# Recognition of a DUF7674 domain-containing protein by a minibinder

The target is a DUF7674 domain-containing protein from Bacillales.

Target sequence: MEYNDLVQTLLVEIPELNPVYEEEIEWLKEDLPHVIFGIVFNPYLIEILNLHDQEKKLKAIFIFLEKMAMSSDEKVKEVLVTTILESLITERNIIVKAKHYMGSVTKKLCEQLEIAYGY

Starting binder sequence: MTKKELIEYLEKEKEKVPEDSIESYYINAMINKLEESEKSLKELVEEFIKKMDRFEERAKKFGANKREAALEFIKDMKEFLKEVFKELS

This is the structural model for those sequences.
């Protein structure tokens, strides 16, 4: 998984994000991963984490995040940590549920980030 | 207010938000539209207000670390744009 393909990979894996993505990109004209994950993916993830009976979706999402965590591309890992995990650790009502679905590498990064932010 | 004056305001507002923030990219989008579009200032300001409403819907679902700052930016920007729209009407 490489940084330049990250947004395309996201939309292939979670195609229900395409309508929101297309609306935003038409106006912003900016396809940077931290922008797209911040405004398109994060609200979706946080919403799903607050819903009941989303086991299948949550498993698929966190498999995708584990692939980001294991990427050899440091820019991919930077998006995971600084955009996705940073948002999740501040949502204390859902962080325990989110950690239940995390792969081992994602969870390690999350816990390191929590220590750095004083959690 | 003219397109040039609105661009100058937006450039100043851009300095108040973190570089590479989502807010900065929304400001850039407004500036680019003001520079490139043949639409009137009134039409563009109306479109910007509608876009801020959409941004607000997204921002309500941001993580807590970014939500408050984004909603405050949106609130302040909408108030300003609505005053500009009223003056142009």
């Amino acid at each position: 998984m490489e940084y330049n393909d990250l947004v395309q990979t996201l939309l292939v894996e979670i195609p229900e994000l395409n309508p929101v993505y297309e609306e935003e990109i038409e106006w912003l004209k900016e396809d940077l991963p931290h922008v797209i994950f911040g405004i398109v993916f994060n609200p979706y993830l946080i919403e799903i984490l607050n819903l009941h009976d989303q086991e299948k979706k949550l498993k698929a999402i966190f498999i995708f995040l584990e692939k980001m965590a294991m990427s050899s591309d440091e820019k991919v890992k930077e998006v995971l940590v600084t955009t996705i995990l940073e948002s999740l650790i501040t949502e204390r009502n859902i962080i325990v549920k989110a950690k239940h679905y995390m792969g081992s590498v994602t969870k390690k990064l999350c816990e390191q980030l929590e220590i750095a932010y004083g959690y | 207010m003219t397109k040039k004056e609105l661009i100058e305001y937006l450039e100043k507002e851009k300095e108040k938000v973190p570089e590479d923030s989502i807010e900065s990219y929304y400001i850039n989008a407004m500036i680019n539209k003001l520079e490139e579009s043949e639409k009137s200032l009134k039409e563009l300001v109306e479109e910007f207000i509608k876009k801020m409403d959409r941004f607000e819907e997204r921002a309500k679902k941001f993580g807590a670390n970014k939500r408050e700052a984004a909603l405050e930016f949106i609130k302040d920007m909408k108030e300003f744009l609505k005053e500009v729209f009223k003056e142009l009407s």

Every structure and outcome described here is a computational prediction, and none comes from a laboratory measurement.

## Around the target's Trp27

Round 1 makes the replacement Tyr26Met in the binder's second helix. It is predicted to be harmless but no improvement, so the starting design remains the parent sequence, the best so far, on which each round is built and against which it is judged. The tyrosine hydrogen-bonds to target Glu24 and lies against Trp27, Leu28 and Ile39, whereas methionine keeps only Trp27. The binder shifts, and new hydrogen bonds to target Ile39 and Asn42 may offset the loss.

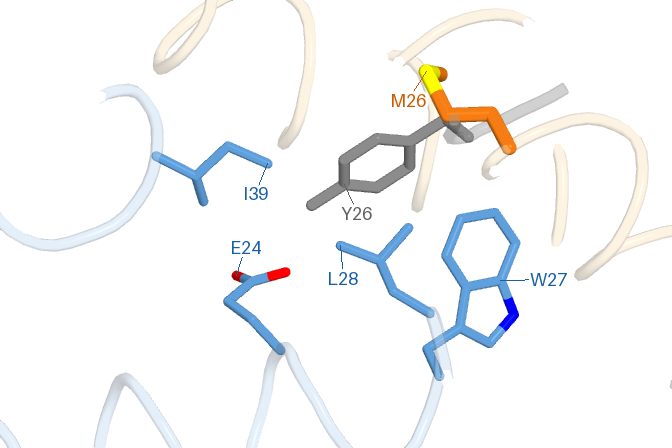
Binder Tyr26Met, with the old side chain in gray, the new one in orange, and target Glu24, Trp27, Leu28 and Ile39 in blue. Only one of the repeated predictions is pictured each time, with dashes for its possible hydrogen bonds; the text follows the consensus of the predictions, so the two can differ.

Round 2 pairs Phe48Tyr with Lys51Arg in the binder's third helix. The design ranks higher and becomes the parent sequence. Both positions still touch target Trp27, but arginine forms salt bridges with target Glu23 and Glu24, where lysine reaches only Glu24. Its broad guanidinium group plausibly suits neighboring carboxylates, although neither replacement is tested alone. Binder Lys33 and Glu47 also gain hydrogen bonds to the tryptophan.

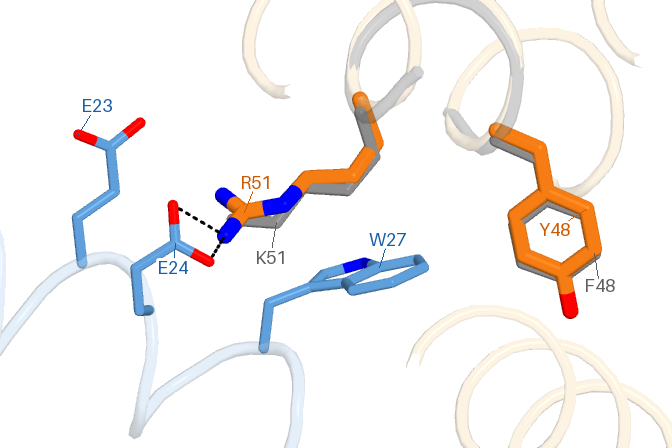
Binder Lys51Arg and Phe48Tyr beside target Glu23, Glu24 and Trp27.

## The target surface around Ile39 and Pro43

With Met30Leu, Arg58Asn and Asn65Thr in round 3, the modelled interface deteriorates sharply, and the parent sequence stays. Binder position 30 loses target Trp27, position 58 exchanges packing against target Val20 and Ile39 for Pro43 and a hydrogen bond to the Ile39 backbone, and position 65 leaves target Ser87 and Thr90 for Tyr117. The whole binder moves, so the damage cannot be assigned to one replacement.

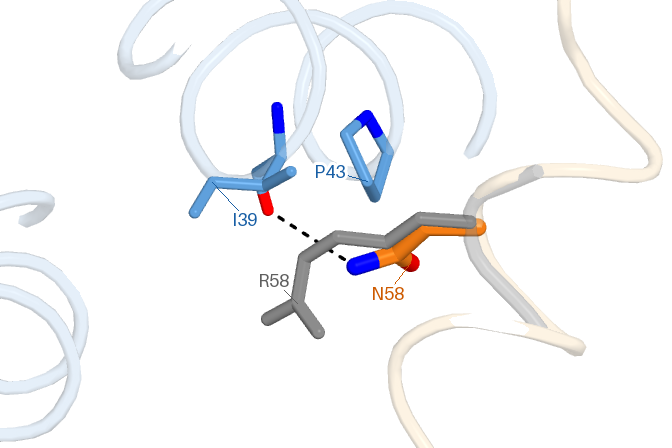
Binder Arg58Asn near target Ile39 and Pro43, with the old binder laid onto the new pose.

Round 4 introduces Arg51Ile and Phe55Pro, a pair that ranks far lower and is dropped. No reliable placement on the target emerges, so any explanation rests on the old contacts. Isoleucine cannot reproduce arginine's salt bridges to target Glu23 and Glu24. Proline removes the ring that rests on target Ile39 and, lacking a backbone amide hydrogen, may disrupt the binder's third helix.

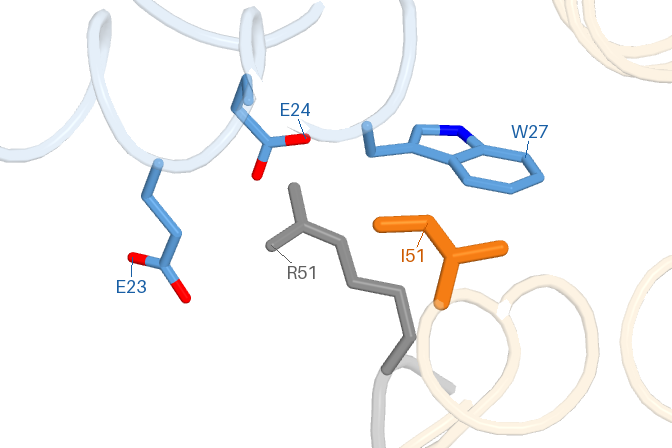
Binder Arg51Ile with target Glu23, Glu24 and Trp27.

In round 5, Asp20Asn and Phe62Ile together are predicted to be harmful and are not kept. Binder position 20 loses its backbone hydrogen bond to target His34. In another binder loop, Phe62 rests on target Ile39 and Pro43, while isoleucine only grazes that area. A compact, branched side chain may cover this surface less well than a flat ring, though either loss could matter.

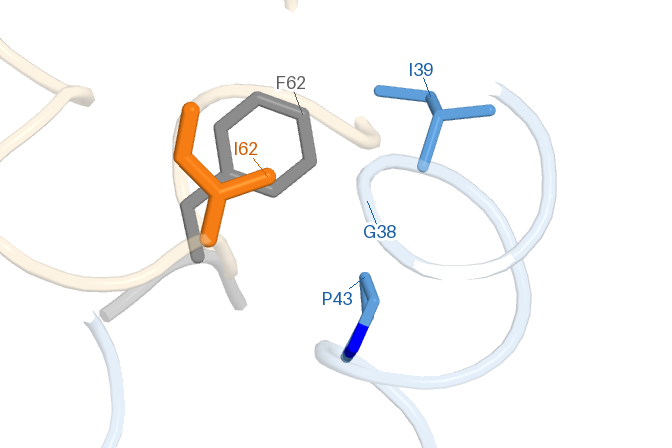
Binder Phe62Ile beside target Gly38, Ile39 and Pro43.

## The binder's second helix and its neighbors

Round 6 tries Ile22Leu with Tyr25Asn. The result ranks lower, leaving the parent sequence unchanged. Leucine retains the contacts with target Gly38 and Ile39 and adds Val35. Asparagine, however, makes only glancing contact where tyrosine spreads across target Glu30, Leu32, His34 and Val35. Loss of the aromatic surface is the likelier cause, although the pair does not isolate it.

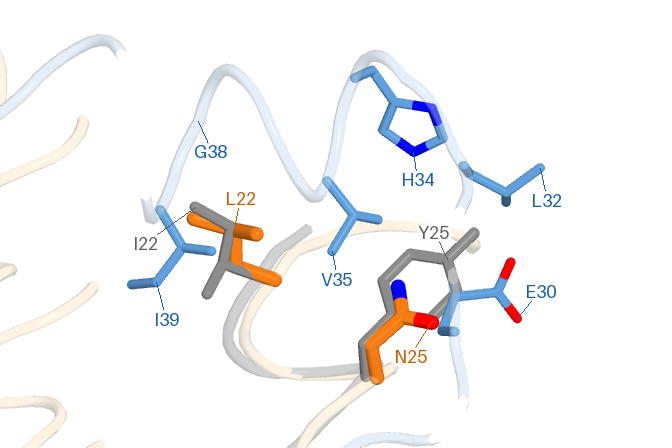
Binder Tyr25Asn and Ile22Leu with target Glu30, Leu32, His34, Val35, Gly38 and Ile39.

Asn32Lys and Lys33Arg follow in round 7. The modelled interface improves, and both are carried forward. Binder position 32 has no consistent target contact before or after. At position 33, arginine preserves lysine's packing and hydrogen bond with target Trp27 and also bonds to the backbone of Glu26. This added reach to backbone carbonyls may outweigh the nearby positive charge of target Lys29, though an indirect contribution from binder Lys32 remains possible.

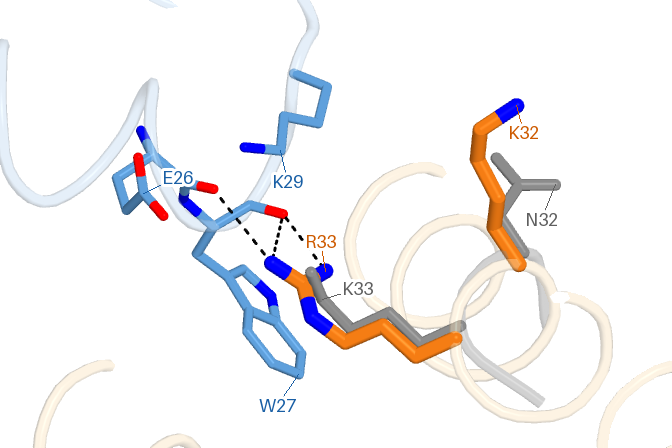
Binder Lys33Arg and Asn32Lys with target Glu26, Trp27 and Lys29.

Round 8 combines Tyr25Phe, Ala29Ser and Tyr48Gly. The set is predicted to be very harmful and is discarded, with no dependable model of the complex. Binder position 25 loses its hydroxyl near target Glu30, Leu32 and Val35. Next to target Trp27, a small nonpolar residue turns polar and an aromatic side chain disappears. Glycine may also loosen the third helix, but these effects cannot be separated.

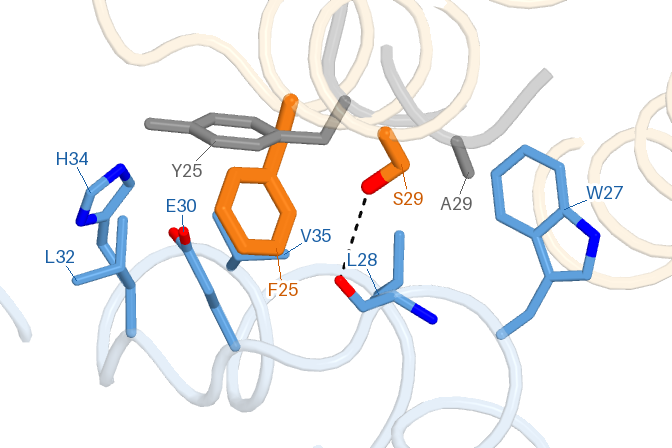
Binder Tyr25Phe and Ala29Ser among target Trp27, Leu28, Glu30, Leu32, His34 and Val35.

## The target's Glu23, Glu24 and the surrounding face

In round 9, the variant carrying Arg33Val, Arg54Tyr and Arg58Leu ranks far below the parent sequence, which is retained. Its position on the target is uncertain. In the parent, binder Arg33 bonds to the target backbone at Glu26 and Trp27, binder Arg54 pairs with target Glu23, and binder Arg58 bonds to the target backbone at Ile39 and Val40. Removing so many donors and so much positive charge probably suits this acidic face poorly.

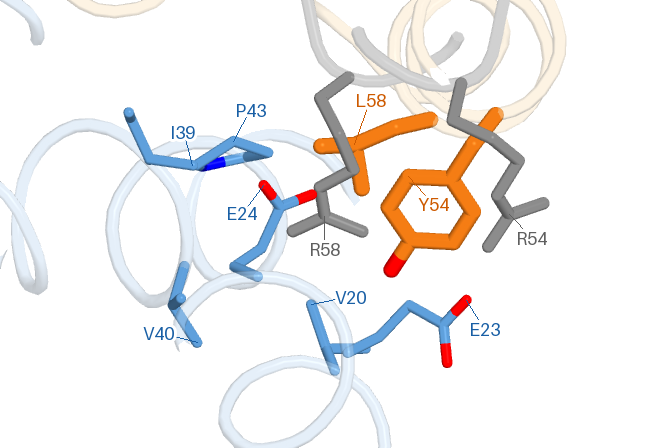
Binder Arg58Leu and Arg54Tyr with target Val20, Glu23, Glu24, Ile39, Val40 and Pro43.

Round 10 makes Arg51Met and Gly63Thr, and the modelled interface deteriorates greatly. Neither is kept. Methionine still lies against target Trp27 but forms no salt bridge with Glu23 or Glu24. Threonine touches target Ser87 and Glu91, yet lacks glycine's backbone hydrogen bond to Ser87. At both sites, packing alone appears to be a poor substitute for the lost polar interactions, although their shares of the decline are unknown.

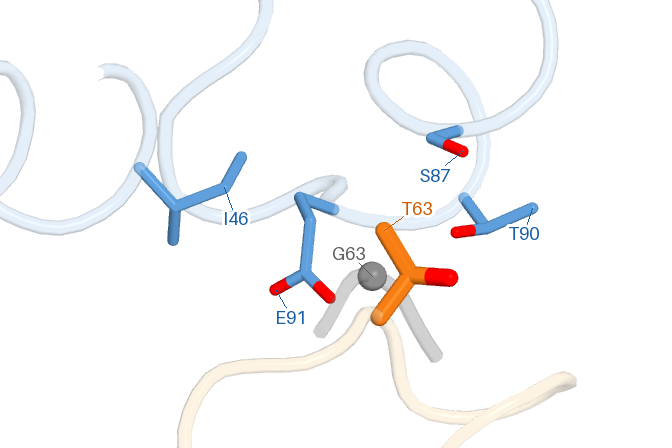
Binder Gly63Thr near target Ile46, Ser87, Thr90 and Glu91.

Ala29Leu, Arg54Glu and Lys61Arg make up round 11. This combination ranks much lower and is set aside, with no trustworthy bound arrangement. Leucine may crowd target Trp27 where alanine fits, and glutamate would put a negative charge opposite target Glu23, the former partner of binder Arg54. The replacement at 61 conserves the charge that pairs with target Glu47, so it seems the mildest.

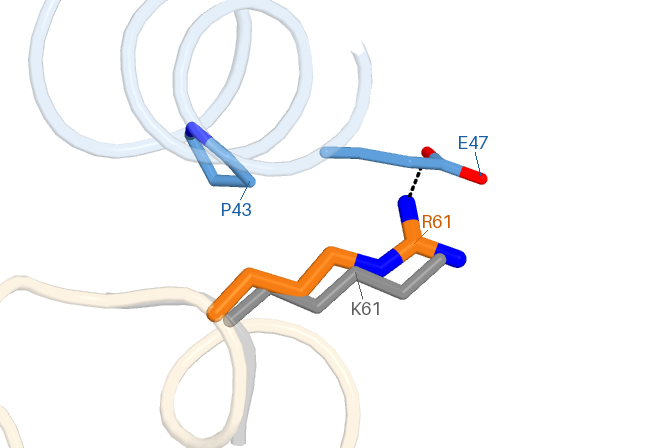
Binder Lys61Arg with target Pro43 and Glu47.

Round 12 tests Tyr25Ile alone. It is predicted to be strongly harmful, so tyrosine stays. Isoleucine keeps target Glu30 and Val35 but touches Leu28 instead of Leu32, while binder Phe55 loses target Ile39. Other contacts appear, so contact changes hardly explain the size of the drop. Together with round 6, the result suggests that this patch prefers a broad aromatic ring, and that hydrophobicity is not enough.

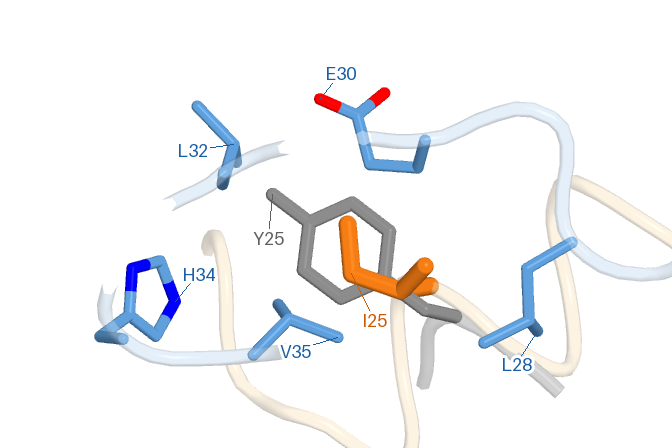
Binder Tyr25Ile among target Leu28, Glu30, Leu32, His34 and Val35.

When round 13 joins Asp20Asn to Arg51Trp, the design ranks far lower and is abandoned. The prediction does not settle on a clear pose. Tryptophan is bulky and uncharged, so it cannot form salt bridges with target Glu23 and Glu24 and may crowd Trp27. The backbone bond from binder position 20 to target His34 may also suffer, as in round 5.

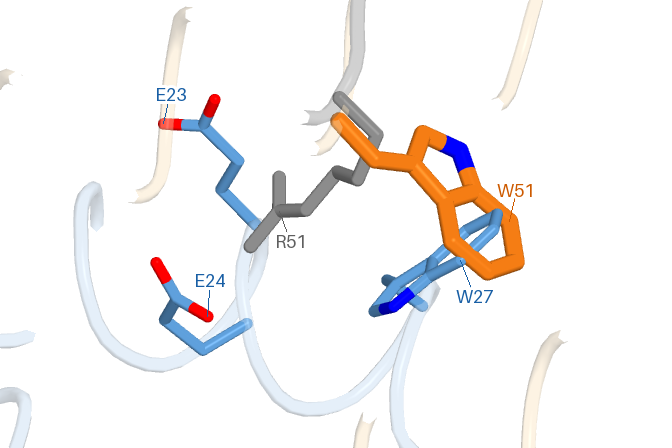
Binder Arg51Trp with target Glu23, Glu24 and Trp27, the variant laid onto the earlier design's pose.

## The binder's third helix and the adjoining loop

Round 14 brings Lys61Leu, Ala64Glu and Asn65Asp. The modelled interface deteriorates, and the parent sequence stands. Leucine keeps target Pro43 but gives up the salt bridge to target Glu47. Binder position 64 retains its backbone bond to target Glu91 while losing that to Thr90, and position 65 loses its hydrogen bonds to target Ser87 and Thr90. The new carboxylates may be unwelcome near target Glu86 and Glu91.

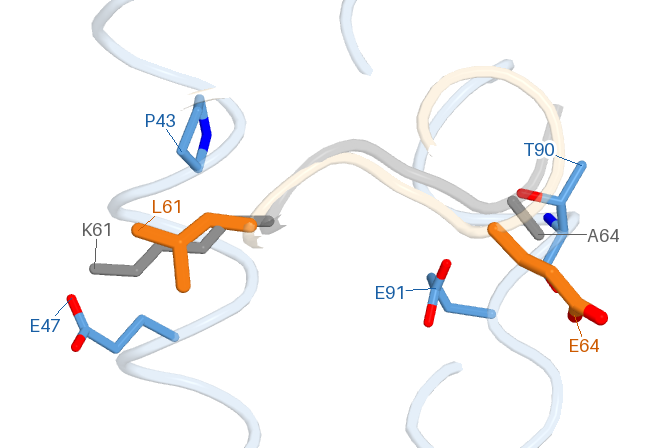
Binder Lys61Leu and Ala64Glu with target Pro43, Glu47, Thr90 and Glu91.

In round 15, Ile22Val with Arg51Gln is predicted to be highly harmful and is not adopted. The smaller valine holds target Ile39 but no longer reaches Gly38, and binder Asp20 loses its bond to target His34. Glutamine, like methionine earlier, touches target Trp27 without the salt bridges. Even a polar side chain seems unable to stand in for the charge, though valine may share responsibility.

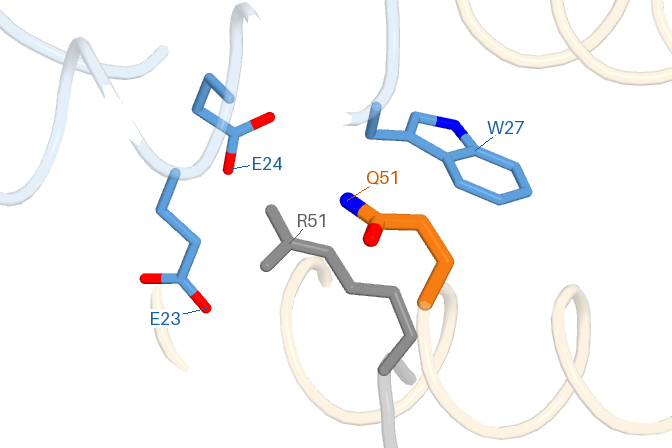
Binder Arg51Gln beside target Glu23, Glu24 and Trp27.

Round 16 makes Lys61Leu by itself. The variant ranks higher and takes over as the parent sequence. In place of the salt bridge to target Glu47, leucine extends its packing from target Pro43 to Ile46 and makes a backbone hydrogen bond to Ser87. A better fit to this nonpolar patch may explain the gain, although contacts also rearrange along the binder's second helix. The decline in round 14 therefore probably involves the accompanying acidic replacements.

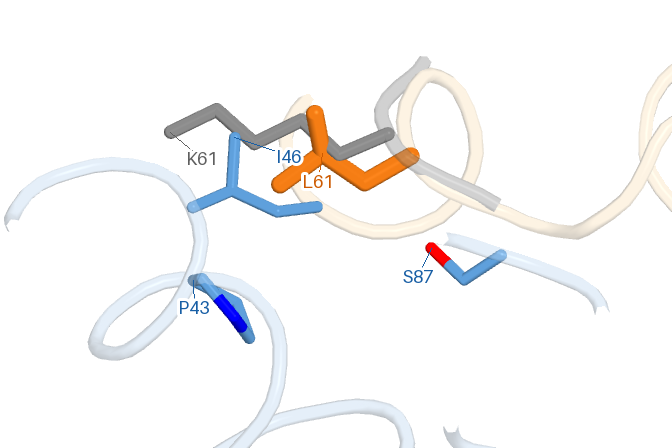
Binder Lys61Leu with target Pro43, Ile46 and Ser87, the old binder laid onto the new pose.

With Tyr48Phe, Gly63Pro and Ala64Lys in round 17, the modelled interface improves, and all are kept. Phenylalanine maintains the contact with target Trp27. The parent's Gly63 and Ala64 only brush the target, whereas proline settles against target Asn42, Ile46 and Ser87, and lysine makes a backbone hydrogen bond to target Glu91. Proline may stiffen the loop in a way that threonine cannot, and lysine may suit the acidic surroundings, but their separate contributions are unknown.

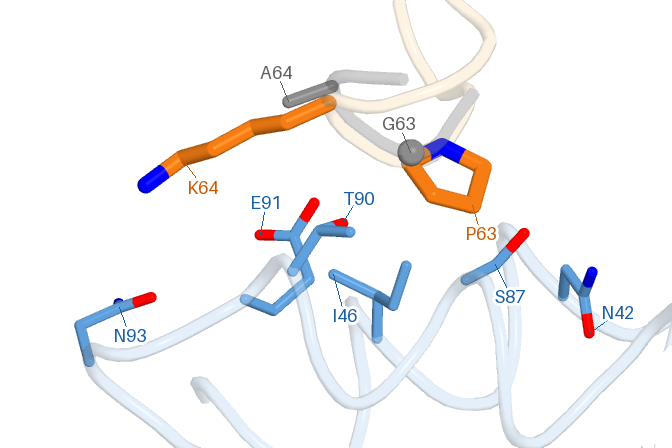
Binder Gly63Pro and Ala64Lys with target Asn42, Ile46, Ser87, Thr90, Glu91 and Asn93, the old binder laid onto the new pose.

## The interface as a whole

The design from round 17 is the best overall, ranking far higher than the start and having a confidently predicted interface. It carries Asn32Lys, Lys33Arg, Lys51Arg, Lys61Leu, Gly63Pro and Ala64Lys, with position 48 back at phenylalanine.

Final binder sequence: MTKKELIEYLEKEKEKVPEDSIESYYINAMIKRLEESEKSLKELVEEFIKRMDRFEERAKLFPKNKREAALEFIKDMKEFLKEVFKELS

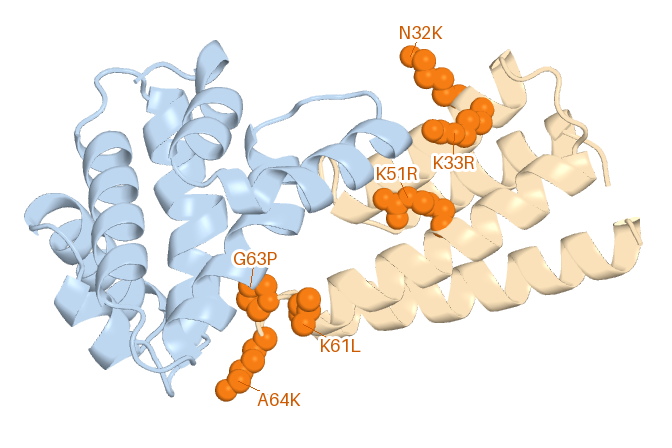
The final complex, with the target in pale blue, the binder in pale orange, and side chains that differ from the start as orange spheres.

The predictions favor a binder that surrounds target Trp27 and offers positive charge to the adjacent Glu23 and Glu24. Binder Tyr26, Ala29, Met30, Arg33, Phe48 and Arg51 enclose the tryptophan, with methionine tolerated at 26 and either phenylalanine or tyrosine serving at 48. Binder Arg51 and Arg54 supply the salt bridges, while Arg33 and Arg58 bond to the target backbone. Every variant with an uncharged residue at 51 ranks far lower, though each carries another replacement too.

Along the target surface from Leu32 to Ile46, the favored binder residues are isoleucine at 22, tyrosine at 25, leucine at 61 and phenylalanine at 62. The evidence is clearest for 25 and 61, which are each changed alone. In the binder's loop, the predictions favor Pro63 with Lys64, and a neutral, hydrogen-bonding Asn65 facing target Ser87.

They argue against replacing the ring of binder Tyr25 with a smaller side chain. Less directly, since these changes come in combinations, they discourage removing the interface arginines, placing acids opposite the target's glutamates, adding bulk at binder position 29, and putting glycine or proline within the third helix.